The target is the Bartonella invasion protein IalB: MNKYCSKIIAIGSCVIFASSMASAQMLKNDSSDISSTNEAVNNEISVKKYNDWNVRCVTMNPQNKDNQVPQCEILRIAQMQEADIAVTILTISLTMVPDENGKQQVAMTNIGPLNIYLPEQLEYQIDGKTVLKTPFNTCNQAGCWSQQLLDKETLNALRKGKIAQAKFRMINGQPATVEFTLKGISAALDELGKNAK

The starting design is an 82-residue minibinder: QLSKKQRLFALYLMFRTMFFQFLFAAEKGEDDDGFDDFADFLDELFEEFFDAAGDDDDFDDIRAEMRQLREDFEEEYRELQR

Structure prediction before any mutation:
């Protein structure tokens, strides 16, 4: 976690968000400090484990009961041993997001290492059968990102399958295969959907 | 291949993902020098999204969520600086 966040994010383009509000508009942005001063904000975070699948939820500003809408994600981090050091090679995040029509759907984000051979794409096989083949959208300091909404067929395969393999290729030509059990993911997906709406 | 909506949706998902990684690291007590890097990256994603989306009504719900998450990040980030 810390290694790719601390190293990659250091390449900062200064984001001039207030450029259209430069001199006079800066005054309005300080009003948020006043509301922060009036409230002690402690986010409430919960983690539920379903075998190797973690559902973590955050309730922002839990002291304000009118705004207690938890935001949840299923997180899986795959690591490999390299010289007694665990190296993260794939981060998988599933979350509920609205689609184009406002209907809640499951979105999957994969974060892989840098130096992926992008044209081969990311492939998911479940019990030896390809269920998803999707491009990496972009690479930045956090890694190479692949993001999409999951259709019902793919979700069903995740719920009923036993073993998943995420496959991609490194720029040096070596294949990468991340294998993990799907035991518990159906319960995690149920928990994820319970908090959406 | 990617439409404007797909590109903006990808930025939104990246923002959410980085926000969750920050909260998880902070909750575990993995406080290190990387939290400034989170803030810079989240600001970049936020600015790119809002610049491209403008006032397009199709993104009203996403804009509202991103603003709320940004406020929540800034409050948590300030608490960690104490």
């Amino acid at each position: 976690m810390n290694k790719y966040c601390s190293k990659i994010i250091a390449i900062g383009s200064c984001v001039i968000f207030a450029s259209s509000m430069a001199s006079a508009q800066m005054l309005k942005n300080d009003s948020s400090d006043i509301s922060s001063t009036n409230e002690a904000v402690n986010n409430e975070i919960s983690v539920k484990k379903y075998n190797d699948w973690n559902v973590r939820c955050v309730t922002m500003n839990p002291q304000n009961k009118d705004n207690q809408v938890p935001q949840c994600e299923i997180l899986r981090i795959a690591q490999m041993q390299e010289a007694d050091i665990a190296v993260t090679i794939l981060t998988i995040s599933l979350t509920m997001v609205p689609d184009e029509n406002g209907k809640q759907q499951v979105a999957m984000t994969n974060i892989g290492p840098l130096n992926i051979y992008l044209p081969e794409q990311l492939e998911y096989q479940i019990d030896g059968k390809t269920v998803l083949k999707t491009p990496f959208n972009t690479c930045n300091q956090a890694g190479c990102w692949s993001q999409q909404l999951l259709d019902k067929e793919t979700l069903n395969a995740l719920r009923k399958g036993k073993i998943a393999q995420a496959k991609f290729r490194m720029i040096n030509g070596q294949p990468a295969t991340v294998e993990f059990t799907l035991k518990g993911i159906s319960a995690a997906l149920d928990e994820l959907g319970k908090n959406a709406k | 291949q990617l439409s404007k909506k797909q590109r903006l949706f990808a930025l939104y998902l990246m923002f959410r993902t980085m926000f969750f990684q920050f909260l998880f690291a902070a909750e575990k007590g993995e406080d290190d020098d990387g939290f400034d890097d989170f803030a810079d990256f989240l600001d970049e994603l936020f600015e790119e999204f809002f610049d491209a989306a403008g006032d397009d009504d199709d993104f009203d719900d996403i804009r509202a969520e991103m603003r709320q998450l940004r406020e929540d990040f800034e409050e948590e980030y300030r608490e960690l600086q104490r």

The site is mostly β-strand, with flanking loops. The binder lays its first helix across it, from target Val97 and Leu149, past Trp145 and the Gln71–Glu73 stretch, to Val58, Arg56 and Ile45. Every structure and binding outcome here is computed; nothing was measured. Each mutant is built on and compared with the reference, the best design up to that point.

## Mutant 1: L23A, E27H, L69M

In helix 1, binder Leu23 rests on target Val58 and Glu27 on target Ile45; Leu69, in helix 3, has no stable contact. Against the starting design, predicted binding is stronger, and this becomes the reference. Ala23 and His27 keep the same partners, Met69 reaches target Met60 and Gln71, and binder Phe19 gains Val58. Broader nonpolar contact may help, but no substitution can be credited individually.

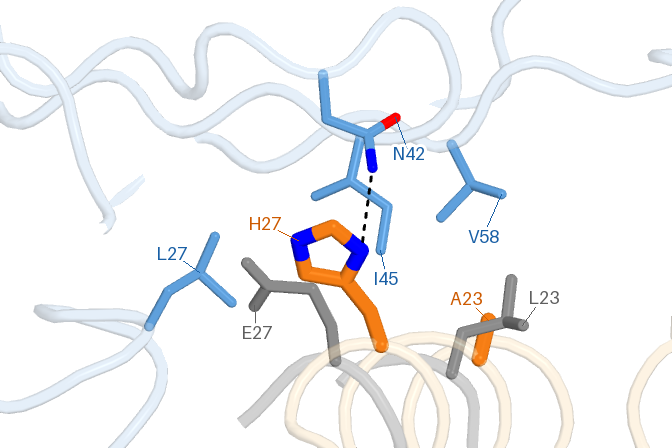
E27H and L23A near target Ile45 and Val58, with old side chains gray, new ones orange and target residues blue. Dashes in these pictures mark polar contacts in a single prediction; a bond that most other predictions lack is treated as absent in the text.

## Mutant 2: D37P

Binder Asp37, in helix 2, makes no lasting target contact. Predicted binding deteriorates, so the reference stays. Pro37 only grazes target Ile16, while binder Phe9 and Tyr12 lose target Val97, and Phe9 also loses Leu149. Proline cannot donate a backbone hydrogen bond, so it may disturb the helix and shift the binder.

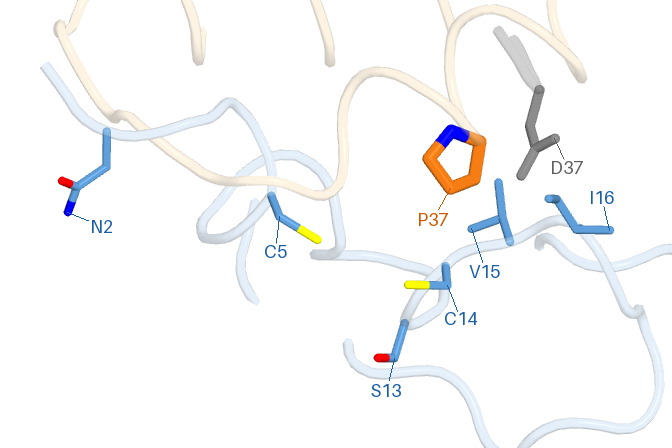
D37P with target Cys14, Val15 and Ile16.

## Mutant 3: E75N

Binder Glu75, in helix 3, just brushes target Gln63. With asparagine there, the target is expected to be held about equally tightly, and the substitution is not kept. The shorter, neutral side chain finds no regular partner, suggesting that the original contact contributes little.

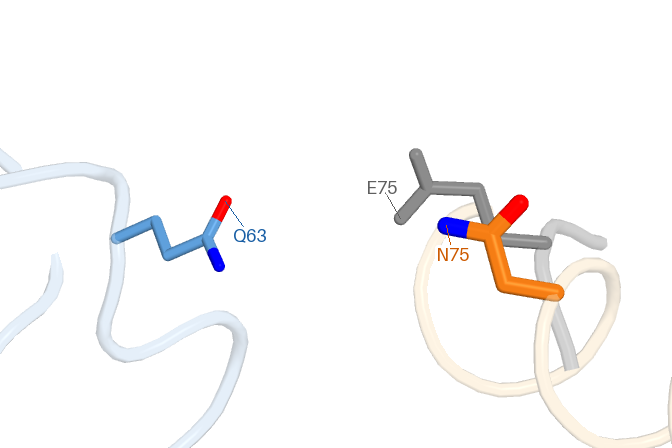
E75N with target Gln63.

## Mutant 4: F9I

Binder Phe9, early in helix 1, lies against target Val97 and Leu149. The mutant is predicted to be a better binder and becomes the reference. Ile9 retains only Leu149, but binder Ala10 now packs against target Gln147, and binder Arg16 against Thr95, adding a hydrogen bond to the Cys72 backbone. Binder Phe19 and Phe41 give up contacts. A smaller hydrophobic side chain plausibly lets the helix settle better onto the strands.

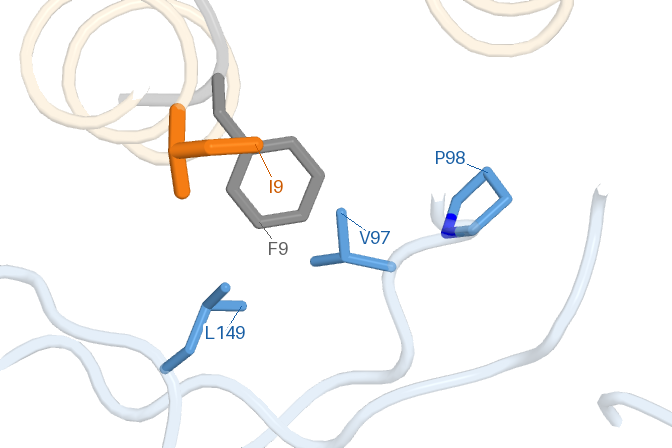
F9I with target Val97, Pro98 and Leu149.

## Mutant 5: L13F

Binder Leu13, a turn further along, sits on target Ala107 and Gln147. Predicted binding is far weaker than the reference's, and leucine stays. The binder adopts a different pose, with Phe13 against target Gln71, Cys72, Glu73 and Thr95. The ring is probably too large for the original spot.

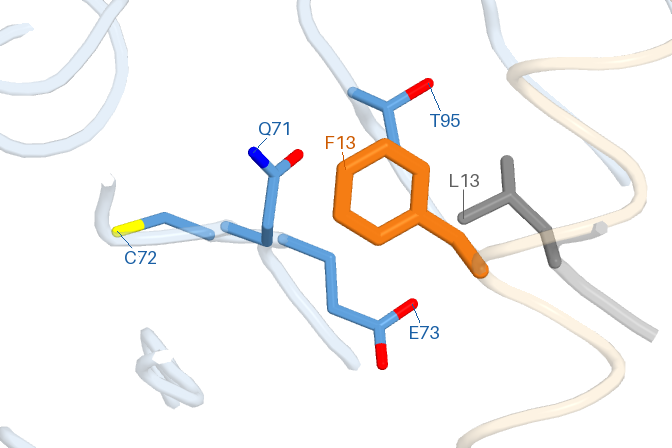
L13F with target Gln71, Cys72, Glu73 and Thr95.

## Mutant 6: F24W

Binder Phe24, late in helix 1, covers target Ile45 and Arg56. Modelled binding deteriorates, and the mutant is dropped. Trp24 keeps both partners and adds target Val47, while binder Arg16 gains a hydrogen bond to the target Met96 backbone. These gains do not explain the result; the bulkier indole may force a less favorable seating.

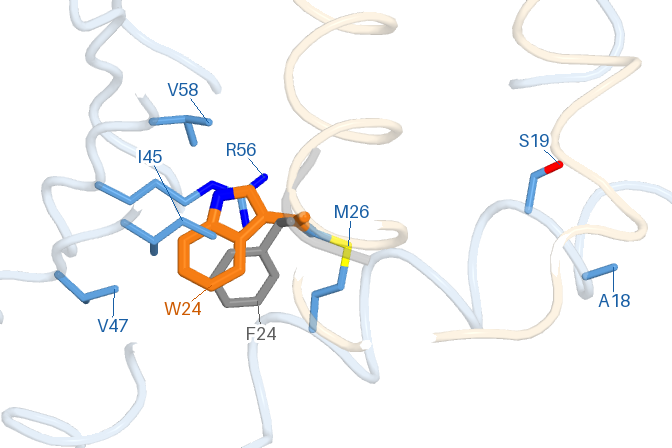
F24W with target Ile45, Val47 and Arg56.

## Mutant 7: F24A, G34I, D72F

Binder Phe24 lies on target Ile45 and Arg56, Gly34 in helix 2 has no stable partner, and Asp72 in helix 3 meets target Met60. With all three replaced, the predicted grip is about as tight, so the reference stands. Ala24 hardly reaches Arg56, Ile34 meets target Ile8, and Phe72 spans target Val58 and Met60. Binder Lys5 gains a salt bridge to target Glu100, but binder Ile9, Ala10 and Ala23 lose packing. Gains and losses may cancel.

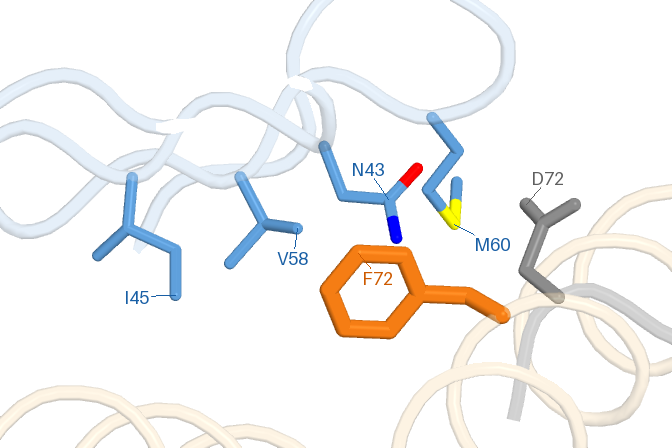
D72F with target Val58 and Met60.

## Mutant 8: F20Y

Binder Phe20, midway along helix 1, nestles against target Val58, Gln71, Cys72 and Glu73. This mutant is predicted to be a far worse binder and is discarded. It cannot be placed reliably, so there are no new contacts to read. Tyrosine adds only a hydroxyl, which presumably finds too little room or no hydrogen-bonding partner.

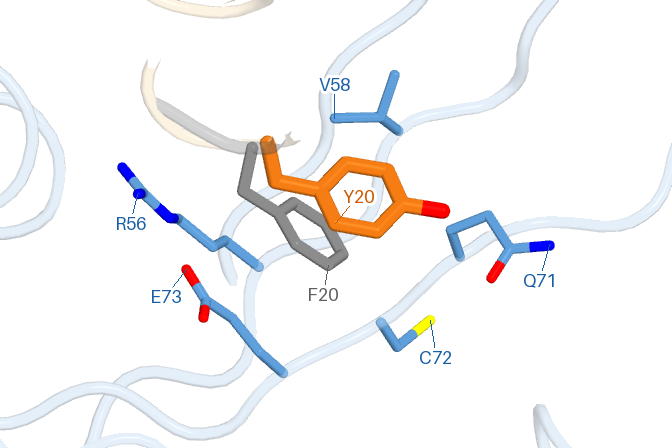
F20Y overlaid on the earlier pose, with target Val58 and Gln71–Glu73.

## Mutant 9: R16K

Binder Arg16, in helix 1, leans on target Thr95 and hydrogen-bonds to Gln71, Thr95 and the Cys72 backbone. Against the reference, computed binding is stronger, and lysine is carried forward. Lys16 still lies along Thr95 but bonds instead to the target Met96 backbone, and binder Glu76 gains a bond to the target Asn42 backbone. The slimmer side chain may fit more easily while keeping the charge, even with fewer hydrogen bonds of its own.

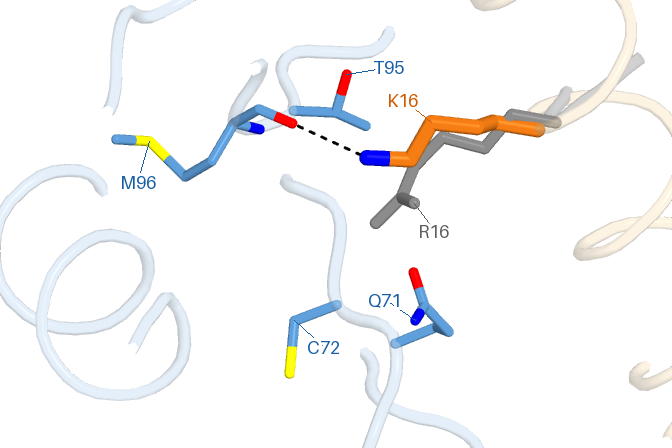
R16K with target Gln71, Cys72, Thr95 and Met96.

## Mutant 10: A10N

Binder Ala10, in helix 1, touches target Gln147 and hydrogen-bonds to it through its own backbone. Predicted binding holds steady, and alanine is retained. Asn10 preserves both interactions, as one might expect of a main-chain bond, and its amide finds no new partner. Elsewhere, binder Phe38 gains target Ile11, while binder Ala23 loses a bond to target Asn43.

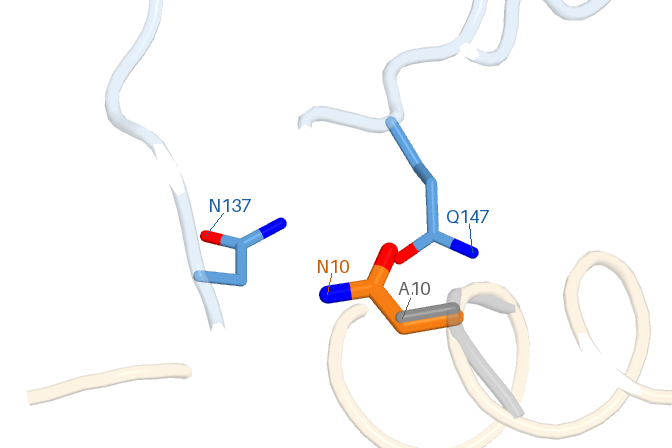
A10N with target Asn137 and Gln147.

## Mutant 11: F24V, A26Q, F41A

Binder Phe24 contacts target Ile45 and Arg56, nearby Ala26 skims target Asn38 and Val41, and Phe41 in helix 2 grazes target Asn140. Together, the substitutions are expected to hold the target about equally tightly, leaving the reference unchanged. Val24 keeps only Arg56, Ala41 has no stable contact, and Gln26 hydrogen-bonds to target Asn43. That bond may offset the lost packing, or those contacts may matter little.

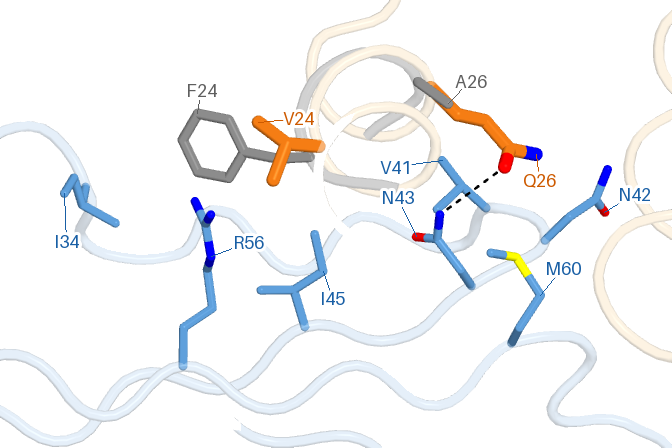
F24V and A26Q with target Asn43, Ile45 and Arg56.

## Mutant 12: M14L

Binder Met14, in helix 1, lies across target Thr138 and Trp145. The leucine mutant is modelled as a worse binder and is set aside. Leu14 keeps Trp145 but not Thr138, and binder Ala10 loses its hold on target Gln147, although new contacts appear at target Ser36 and Gly102. Methionine's long, unbranched side chain probably follows this surface better.

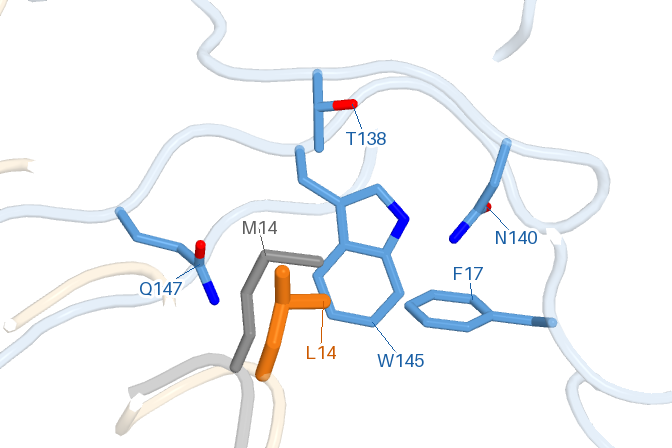
M14L with target Thr138, Trp145 and Gln147.

## Mutant 13: F24H, G34L, D58H

Binder Phe24 rests on target Ile45 and Arg56, Gly34 has no regular contact, and loop residue Asp58 lies against target Glu100. Predicted binding is equivalent, and none of the substitutions is kept. His24 gives up Ile45 but hydrogen-bonds to Arg56, Leu34 finds no partner, and His58 stays on Glu100. Position 24 seems able to exchange some packing for a polar contact, at least in this combination.

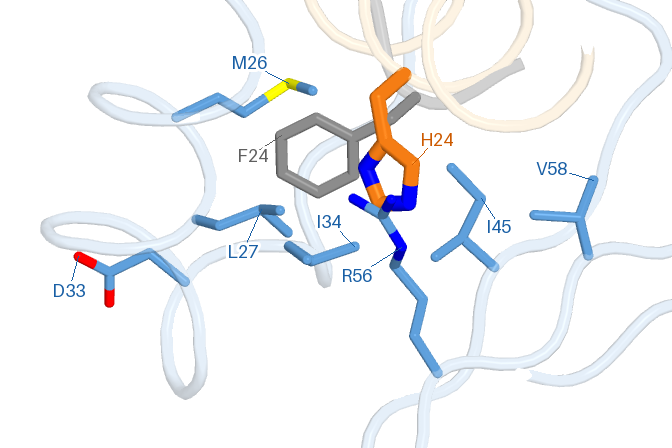
F24H with target Ile45, Arg56 and Val58.

## Mutant 14: M18R, F20I, I62L

In helix 1, binder Met18 touches target Trp145, and Phe20 target Val58 and Gln71–Glu73; Ile62, in helix 3, meets target Pro98. Predicted binding improves, making this the reference. Arg18 contacts both Trp145 and target Ala142, Ile20 keeps Gln71–Glu73 without Val58, and Leu62 stays on Pro98. Binder Leu13 gains target Val97 and Phe24 gains target Val47, while Lys16 replaces binder Glu65 in bonding to Gln71. Arginine suits an aromatic neighbor, and a compact residue at 20 may ease the fit, but their effects cannot be separated.

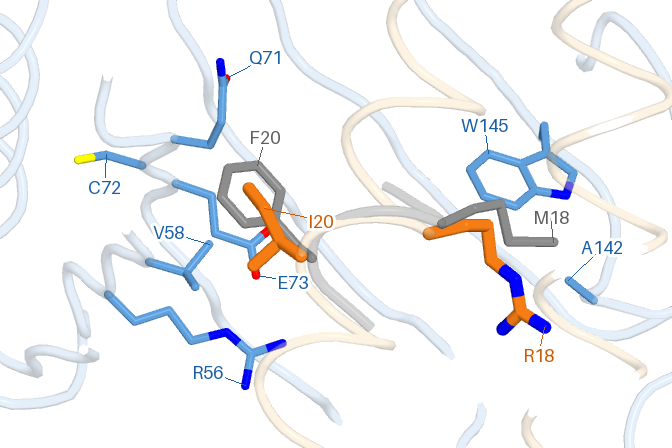
F20I and M18R with target Gln71–Glu73, Ala142 and Trp145.

## Mutant 15: I9V, M14Y, L62E

Binder Ile9 contacts target Leu149, Met14 target Thr138 and Trp145, and Leu62 target Pro98. With these substitutions, the target is expected to be held far more weakly, and the reference stays. No dependable pose emerges. Tyrosine may crowd Trp145, glutamate puts charge at a nonpolar contact, and valine has less reach; any of them could contribute.

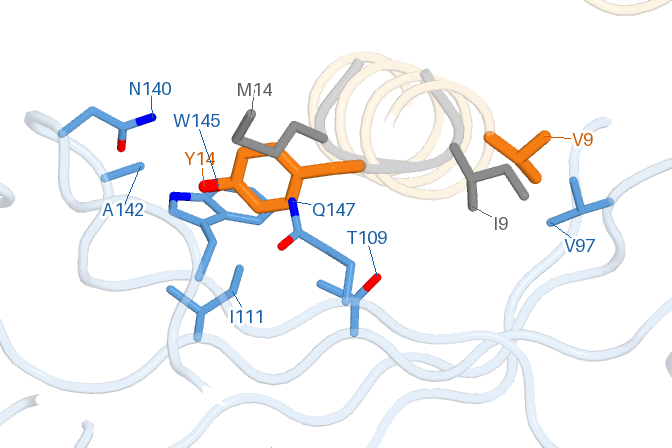
M14Y and I9V overlaid on the earlier pose, with target Val97, Trp145 and Gln147.

## The final design

The best design is mutant 14, carrying F9I, R16K, M18R, F20I, L23A, E27H, I62L and L69M: QLSKKQRLIALYLMFKTRFIQFAFAAHKGEDDDGFDDFADFLDELFEEFFDAAGDDDDFDDLRAEMRQMREDFEEEYRELQR

It is predicted to bind far better than the start, and its interface is modelled with confidence.

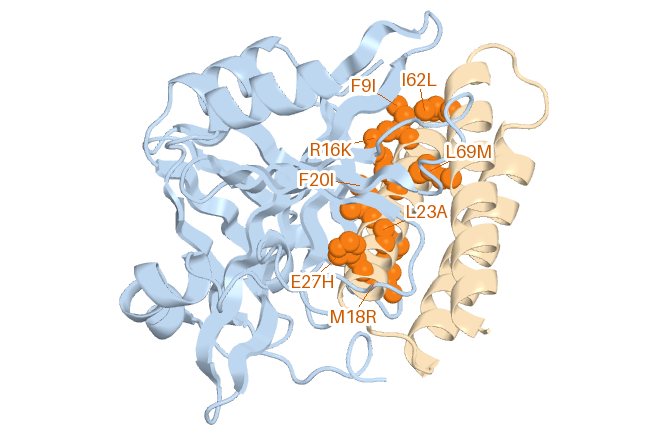
The whole final complex, with the target pale blue, the binder pale orange and side chains that differ from the start as orange spheres.

## What IalB wants from a binder

The predictions favor a first helix that meets the strands with moderately sized, mostly nonpolar side chains. On the binder, that means isoleucine at 9 against target Leu149, leucine at 13 against Val97, Ala107 and Gln147, methionine at 14 against Thr138 and Trp145, and isoleucine or phenylalanine at 20 against Gln71–Glu73. Lysine is preferred to arginine at 16, beside target Gln71, Thr95 and Met96, and the backbone at binder position 10 bonds to Gln147.

Binder Arg18 on target Trp145, Ala23 on Val58, His27 on Ile45, Leu62 on Pro98 and Met69 on Gln71 belong to favored combinations, though none was tested alone. Binder positions 10 and 75 accept asparagine, and position 24 tolerates smaller residues when changed alongside others.

The predictions disfavor added bulk along helix 1, namely phenylalanine at 13, tyrosine at 20 and tryptophan at 24, as well as leucine at 14, proline at 37, and the combination of Val9, Tyr14 and Glu62. How the whole helix sits appears to matter more than how much any one side chain touches.